Substitutions in a minibinder against ferrous iron transport protein A

The target is ferrous iron transport protein A from Piscirickettsia.

Target sequence: MNTSSLQAGTSYKVKKISKNIDKNYRHKLLSMGIMPGSTFRIERVAPLGDPLYIIVKDYALCIRRKELALLELESIL

Starting binder: MRVKVSKKLLRRFINKIDELADKKGLSFQDVLMELERRTGVPAKIMMAIIAGGPAKPPVVEETDESITINLPVDIDADKLLEELIAELEELLNQ

Predicted structure:
Amino acid sequence: MNTSSLQAGTSYKVKKISKNIDKNYRHKLLSMGIMPGSTFRIERVAPLGDPLYIIVKDYALCIRRKELALLELESIL
Amino acid sequence: MRVKVSKKLLRRFINKIDELADKKGLSFQDVLMELERRTGVPAKIMMAIIAGGPAKPPVVEETDESITINLPVDIDADKLLEELIAELEELLNQ
């Protein structure tokens, strides 16, 4: 998915994690609850445009657009 | 508490976080957690400075040079960012 289209107030489902991702980094994403089938909502876009402040389940994360580019996302209404 | 933060310092801070993350194979969020562990500064405060405060609206005022955000604490955000950047620079040299 194109990360430049990510906007506050939108939600996404993680469909796939890129096979090119470093194994340890993939594990860190999984430990944060970012895995195929999980969902998140974009709460805010930082005033400088990056990173994004997202909500996964009940907790917030700052995540860079380039970090999200490692994921295949499906928009949820 | 209305807290003013320089955009130049904020961009430096974000860029240093990204630099350390890339060098160490960490996520952006992991670096924030490491800073919290090393400095005692709550990650939530750093996240609020980066992404706007938790209040609505998260950014109260914006100029070409600065943003003003609502935080639950009264702090000198620029001084804090300078100290955090220095910590990141130390970590980059290890």

All structures and effects on binding described here are computed, not measured.

The first step combines R11Q, D22E, S27N and I50W, and is expected to reduce affinity sharply. In the starting binder, Arg11 lies against target Leu48, Asp22 forms a salt bridge with target Lys66, Ser27 meets target Tyr25 and Met32, and Ile50 rests on target Pro51. The variant cannot be placed reliably on the target, so there are no new contacts to interpret. Tryptophan may be too bulky beside the proline, but any of the four substitutions could be responsible. The starting design remains the parent sequence.

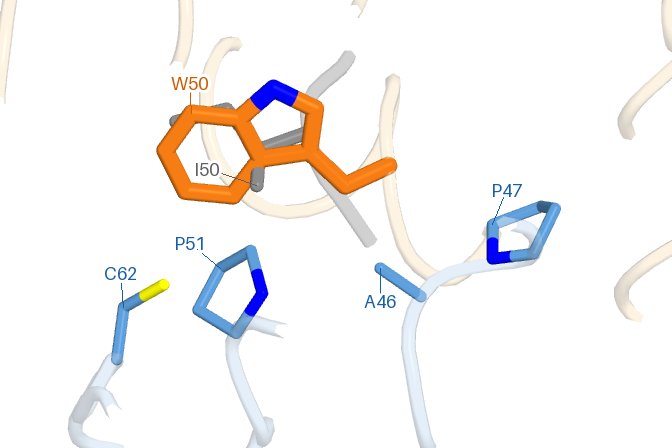
I50W is shown with the old side chain in gray, the new one in orange, and target Ala46, Pro47, Pro51 and Cys62 in blue. Throughout, dashed lines are the polar contacts of just the one model drawn; the text follows the consensus of the predictions, so the two can differ.

Step two, D18S, D30E and M47Q, is expected to enhance affinity. In the binder's first helix, Ser18 gives up the aspartate's salt bridges to target Arg64 and Lys66 but still touches the arginine. Glu30, in the second helix, keeps the salt bridge to target Lys28 and adds packing against it, plausibly through its extra methylene. In the third helix, Gln47 retains the methionine's packing with target Tyr53 and Cys62, though not with Ala60 and Leu61. The contributions cannot be separated, and all three substitutions enter the parent sequence.

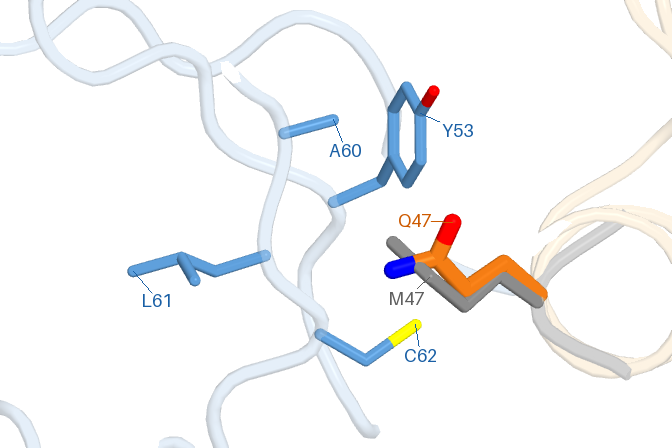
M47Q is shown beside target Tyr53, Ala60, Leu61 and Cys62.

Next come D22W and G25I, a pair expected to hurt badly. Binder Asp22 now bridges to both Arg64 and Lys66 of the target, which a neutral indole cannot do. Isoleucine also puts a branched side chain into a binder loop where glycine only grazes target Tyr25 and Lys28. Lost charge pairing is a reasonable suspect, though no dependable complex emerges to confirm it.

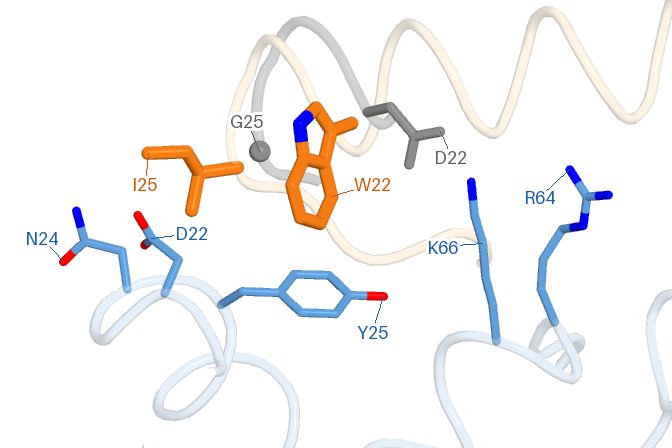
G25I and D22W appear with target Asp22, Asn24, Tyr25, Arg64 and Lys66.

In step four, Q29M with G52S is expected to reduce affinity. Binder Gln29 hydrogen bonds to the backbone of target Cys62 through both its side chain and its main chain. Methionine, lacking the side-chain amide, lies against target Met32 and Leu61 and makes neither bond. Binder positions 51 and 52 also lose their backbone hydrogen bonds to target Arg44, and binder Lys7 and Leu10 come away from target Leu48. Hydrophobic contact from the methionine apparently cannot offset these losses.

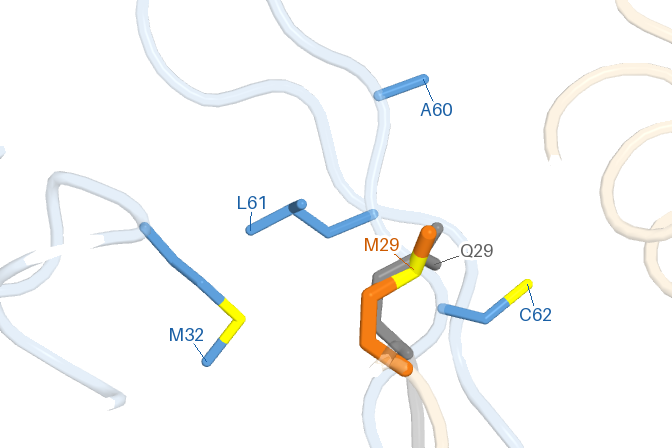
Q29M is drawn with target Met32, Ala60, Leu61 and Cys62.

The fifth step makes S18E and D22Q, and the expected reduction in affinity is large. In the parent sequence, Ser18 touches target Arg64, while Asp22 pairs with that arginine and target Lys66. The substitutions effectively move a negative charge one turn along the helix, perhaps to a less useful place, but the variant's binding mode is too uncertain to tell.

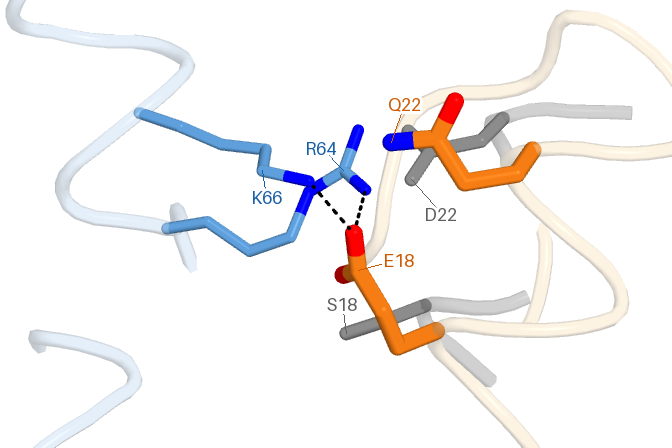
S18E and D22Q are shown near target Arg64 and Lys66.

Step six pairs two loop substitutions, S27T and P54V, and is expected to help. Binder Ser27 at this stage contacts target Tyr25, whereas threonine, with its added methyl, also reaches Lys28 and Met32 on the same helical surface. Binder Pro54 only skims target Arg44, and valine settles against target Tyr53. These gains in packing seem to outweigh losing the contact of binder Lys7 with target Leu48 and the backbone hydrogen bond of binder Gly52 to target Arg44. Both substitutions are carried forward.

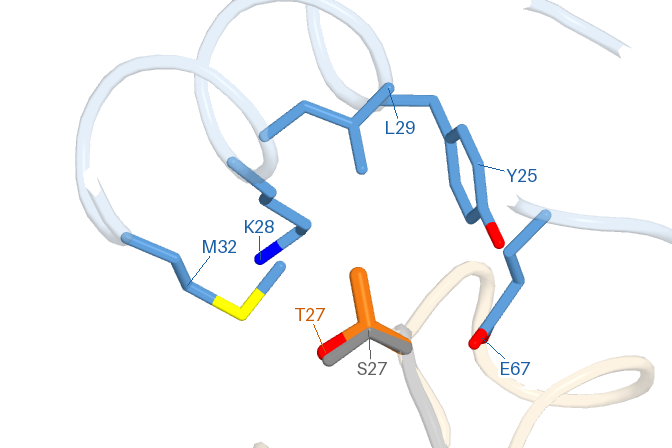
S27T is shown among target Tyr25, Lys28, Leu29, Met32 and Glu67.

L26Q and F28W follow, and are expected to reduce affinity greatly. Binder position 26 stays peripheral. At the start of the second helix, Trp28 reproduces the phenylalanine's packing with target Pro51, Cys62 and Arg64 and its backbone hydrogen bond to target Glu67. The one clear loss is a backbone hydrogen bond between binder Gly53 and target Arg44. The larger ring may fit less comfortably, but the contacts do not explain so large an effect.

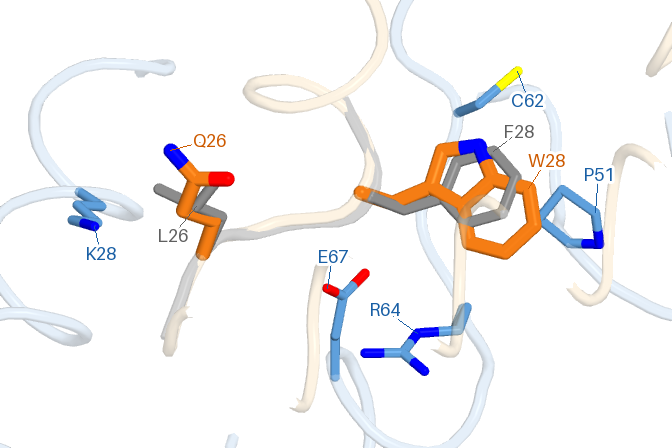
F28W and L26Q appear with target Lys28, Pro51, Cys62, Arg64 and Glu67.

Step eight introduces I50W, A51E and I67L, which are expected to hurt considerably. Binder Trp50 extends from target Pro51 to Ala46 and Cys62, and binder Leu67 keeps the isoleucine's contact with target Pro47. Binder Glu51 lies against target Arg44 and Tyr53, but forms no salt bridge and loses the alanine's backbone hydrogen bond to the arginine. Hydrogen bonds from binder Gln47 to the target Ala60 backbone and from binder Gly53 to target Arg44 also disappear. Added bulk on the third helix may be disturbing its seating.

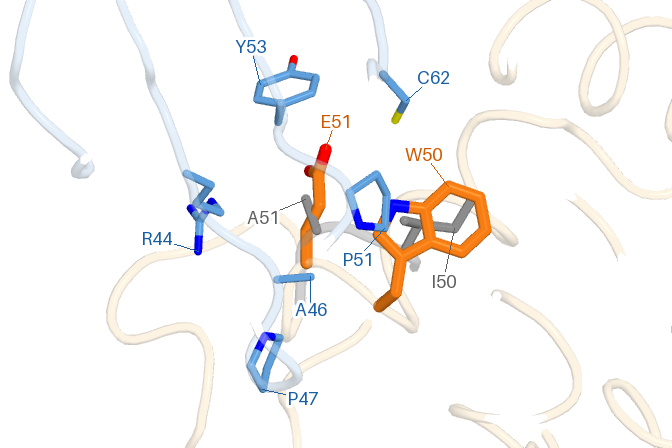
A51E and I50W are drawn with target Arg44, Ala46, Pro47, Pro51, Tyr53 and Cys62.

With S18E and V54W, step nine is expected to reduce affinity steeply. Binder Glu18 still touches target Arg64, as serine does, but brings its carboxylate close to target Asp50, where repulsion is likely. Binder Trp54 gives up the valine's contact with target Tyr53 and finds no lasting partner. Either substitution could contribute.

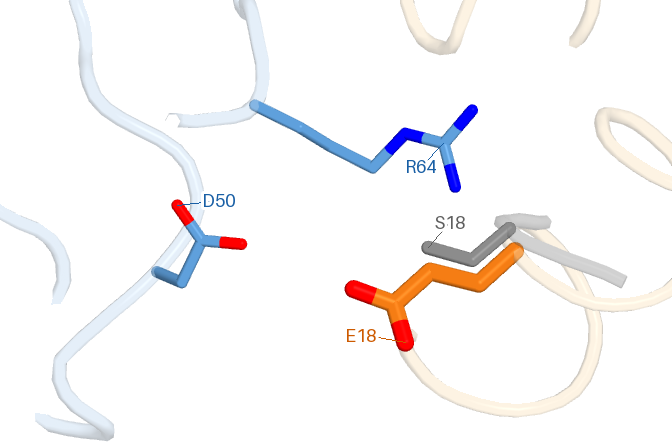
S18E is shown with target Asp50 and Arg64.

The tenth step, R11M, T27N and V54W, is expected to hurt a great deal. Binder Met11 preserves the contact with target Leu48. Binder Asn27 keeps target Met32 and picks up Glu67 but leaves Tyr25 and Lys28, while binder Trp54 trades target Tyr53 for a glancing contact with Arg44. New backbone hydrogen bonds, from binder Gly25 to target Lys28 and binder Gln29 to target Cys62, do not compensate. Trp54 is now common to two poor variants, though isolated in neither.

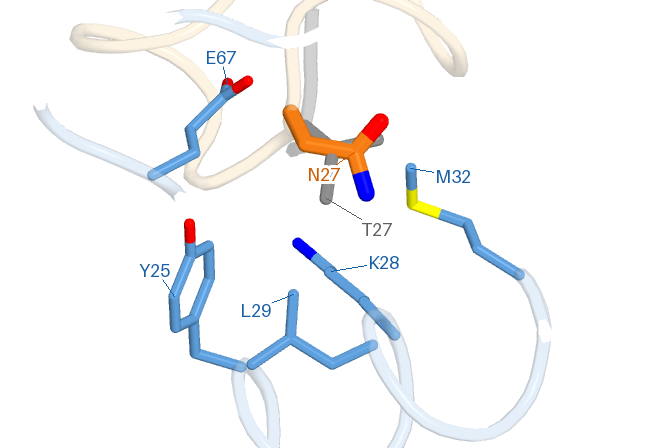
T27N appears beside target Tyr25, Lys28, Leu29, Met32 and Glu67.

Step eleven brings K16R, G25N, L26M and I67L, together expected to enhance affinity. Where binder Gly25 only brushes the surface, asparagine makes a hydrogen bond to the target's Asp22 and a backbone hydrogen bond to target Lys28. Elsewhere in the binder, Arg16 stays off the interface, Met26 remains marginal and Leu67 still meets target Pro47. The new polar contacts are the likeliest explanation, although G25N is not tested alone. All four join the parent sequence, which also suggests that I67L is not the main problem in step eight.

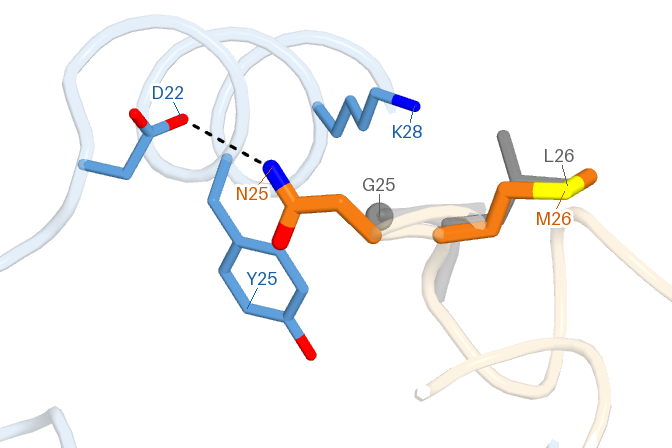
L26M and G25N are shown with target Asp22, Tyr25 and Lys28.

D22Q, M26Y and I50F make up step twelve, and are expected to reduce affinity severely. Binder Gln22 loses the salt bridges to target Arg64 and Lys66, and binder Tyr26 is as peripheral as the methionine. Binder Phe50 covers target Pro51 and Cys62, just as isoleucine does. Nearby, binder Ala51 gains contact with target Arg44 and binder Val54 leaves target Tyr53. Removing the charge opposite two basic residues seems the clearest cost.

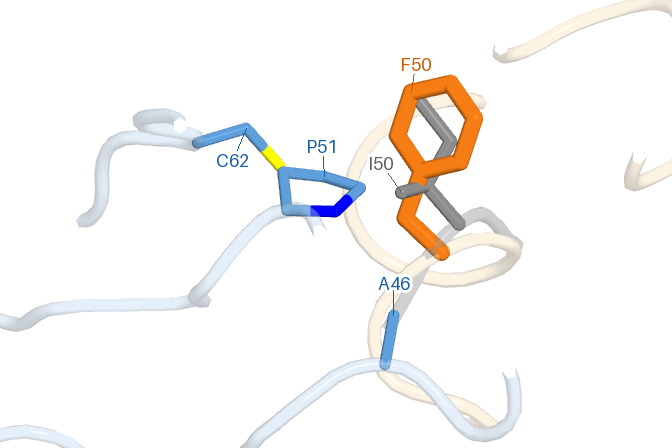
I50F is drawn beside target Ala46, Pro51 and Cys62.

In step thirteen, K8E, K24R and A55G are expected to leave affinity about the same. Binder positions 8 and 24 have no persistent target contact before or after, and Gly55 removes only a light touch on target Arg44. The backbone hydrogen bond from binder Gly53 to that arginine goes too, suggesting that it is dispensable. The parent sequence is unchanged.

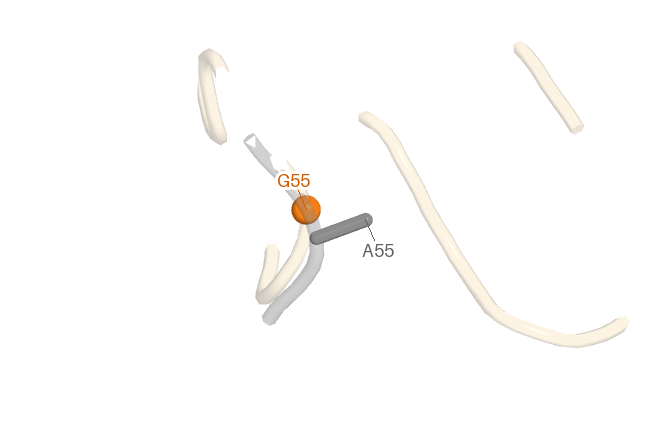
A55G is shown with no target residue close enough to draw.

Step fourteen combines K7E, R11G, A21M and L67F and is expected to hurt markedly. In the parent sequence, Arg11 rests on target Leu48, Lys7 skims the same leucine, Ala21 grazes target Arg64, and Leu67 meets target Pro47. Glycine removes a packing side chain and may weaken the first helix, while methionine and phenylalanine add bulk. Without a trustworthy model of the complex, these remain guesses at the cause.

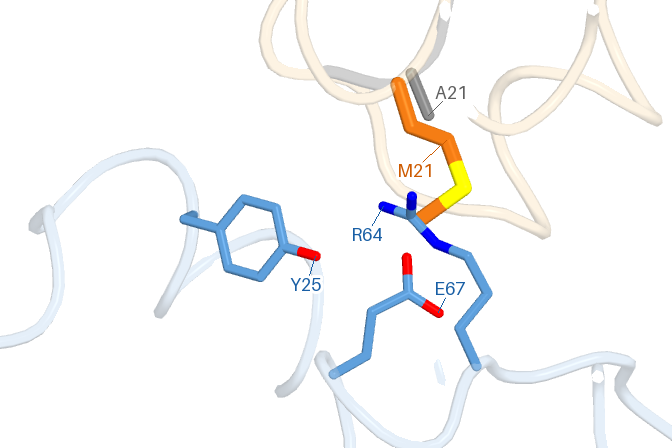
A21M is shown near target Tyr25, Arg64 and Glu67, with the variant laid onto the parent's pose.

For L10F, L32M and L67F, the fifteenth step, the expectation is reduced affinity. Binder Phe10 adds target Pro47 to its contact with Leu48, binder Met32 stays on target Cys62, and binder Phe67 stays on target Pro47. Binder Ala51 and Ala55 gain interactions with target Arg44, but binder Asn25 loses its backbone bond to target Lys28 and binder Val54 parts from target Tyr53. Two rings against the same target loop may shift the binder.

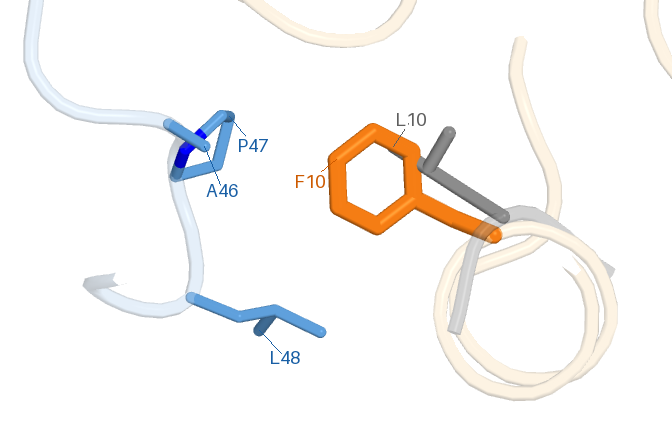
L10F appears with target Ala46, Pro47 and Leu48.

A55G and V60L, in step sixteen, are expected neither to help nor to hurt. Binder position 55 again loses its faint contact with target Arg44, and position 60, on the binder's second strand, does not engage the target with either side chain. Neither substitution is kept.

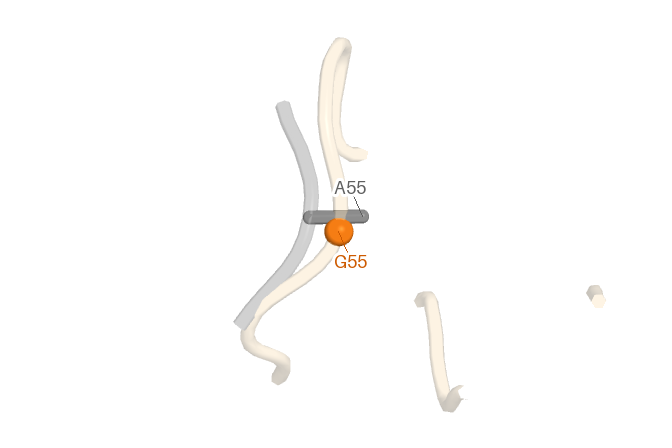
A55G is drawn without target residues, as none lies close enough.

Step seventeen makes L9T, A55G and T68I, with little expected change in affinity. Binder positions 9 and 68 lie outside the interface, and Gly55 behaves as before. Binder Val54 loses contact with target Tyr53 at no evident cost, so that loss alone probably does not explain the earlier setbacks. The parent sequence stands.

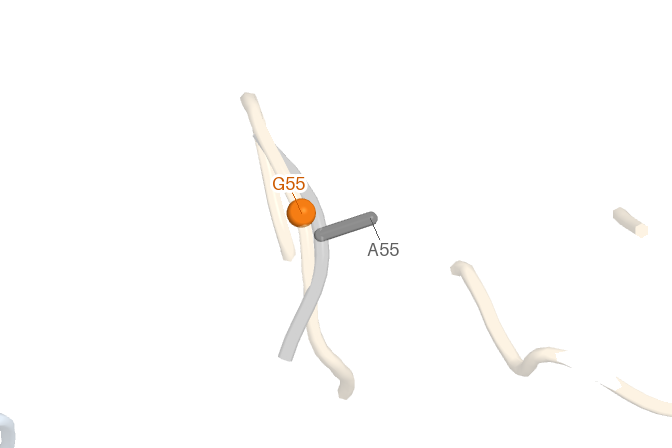
The close-up shows A55G, with no target residue in drawing range.

The best design is the one from step eleven, which is expected to bind far better than the start. It carries K16R, D18S, G25N, L26M, S27T, D30E, M47Q, P54V and I67L.

Final binder: MRVKVSKKLLRRFINRISELADKKNMTFQEVLMELERRTGVPAKIMQAIIAGGVAKPPVVEETDESLTINLPVDIDADKLLEELIAELEELLNQ

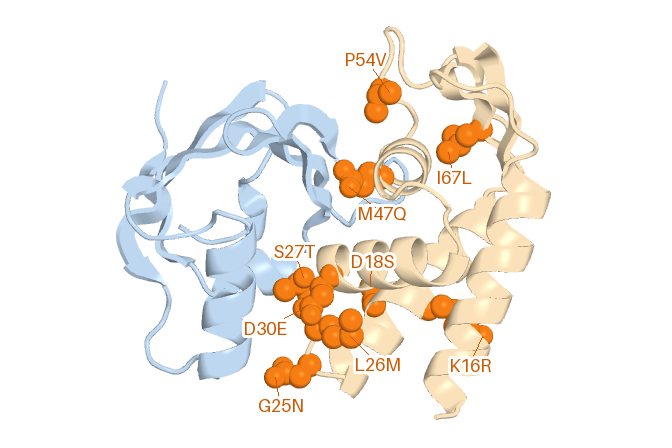
The whole final complex is shown with the target in pale blue, the binder in pale orange, and side chains that differ from the start as orange spheres.

The predictions favor a closely fitted hydrophobic center. Binder Phe28 and the aliphatic Ile14, Leu32 and Ile50 cover target Pro51 and Cys62, while binder Leu10, Arg11 and Leu67 hold the loop containing target Pro47 and Leu48. Small nonpolar side chains at binder positions 51 and 54 suit target Tyr53, and threonine at binder position 27 suits target Tyr25 and Met32.

Around that center, they favor precisely placed polar groups. The binder offers Asp22 to target Arg64 and Lys66, Glu30 to target Lys28, and Asn25 to target Asp22. Its Gln29 and Gln47 amides bond to the target backbone at Cys62 and Ala60, respectively.

They disfavor variants that replace binder Asp22, even with glutamate, remove the amide at 29, put glutamate at 18 near target Asp50, or introduce larger aromatic side chains at binder positions 10, 28, 50, 54 or 67. Because every step changes several residues, each of these preferences is inferred from combinations.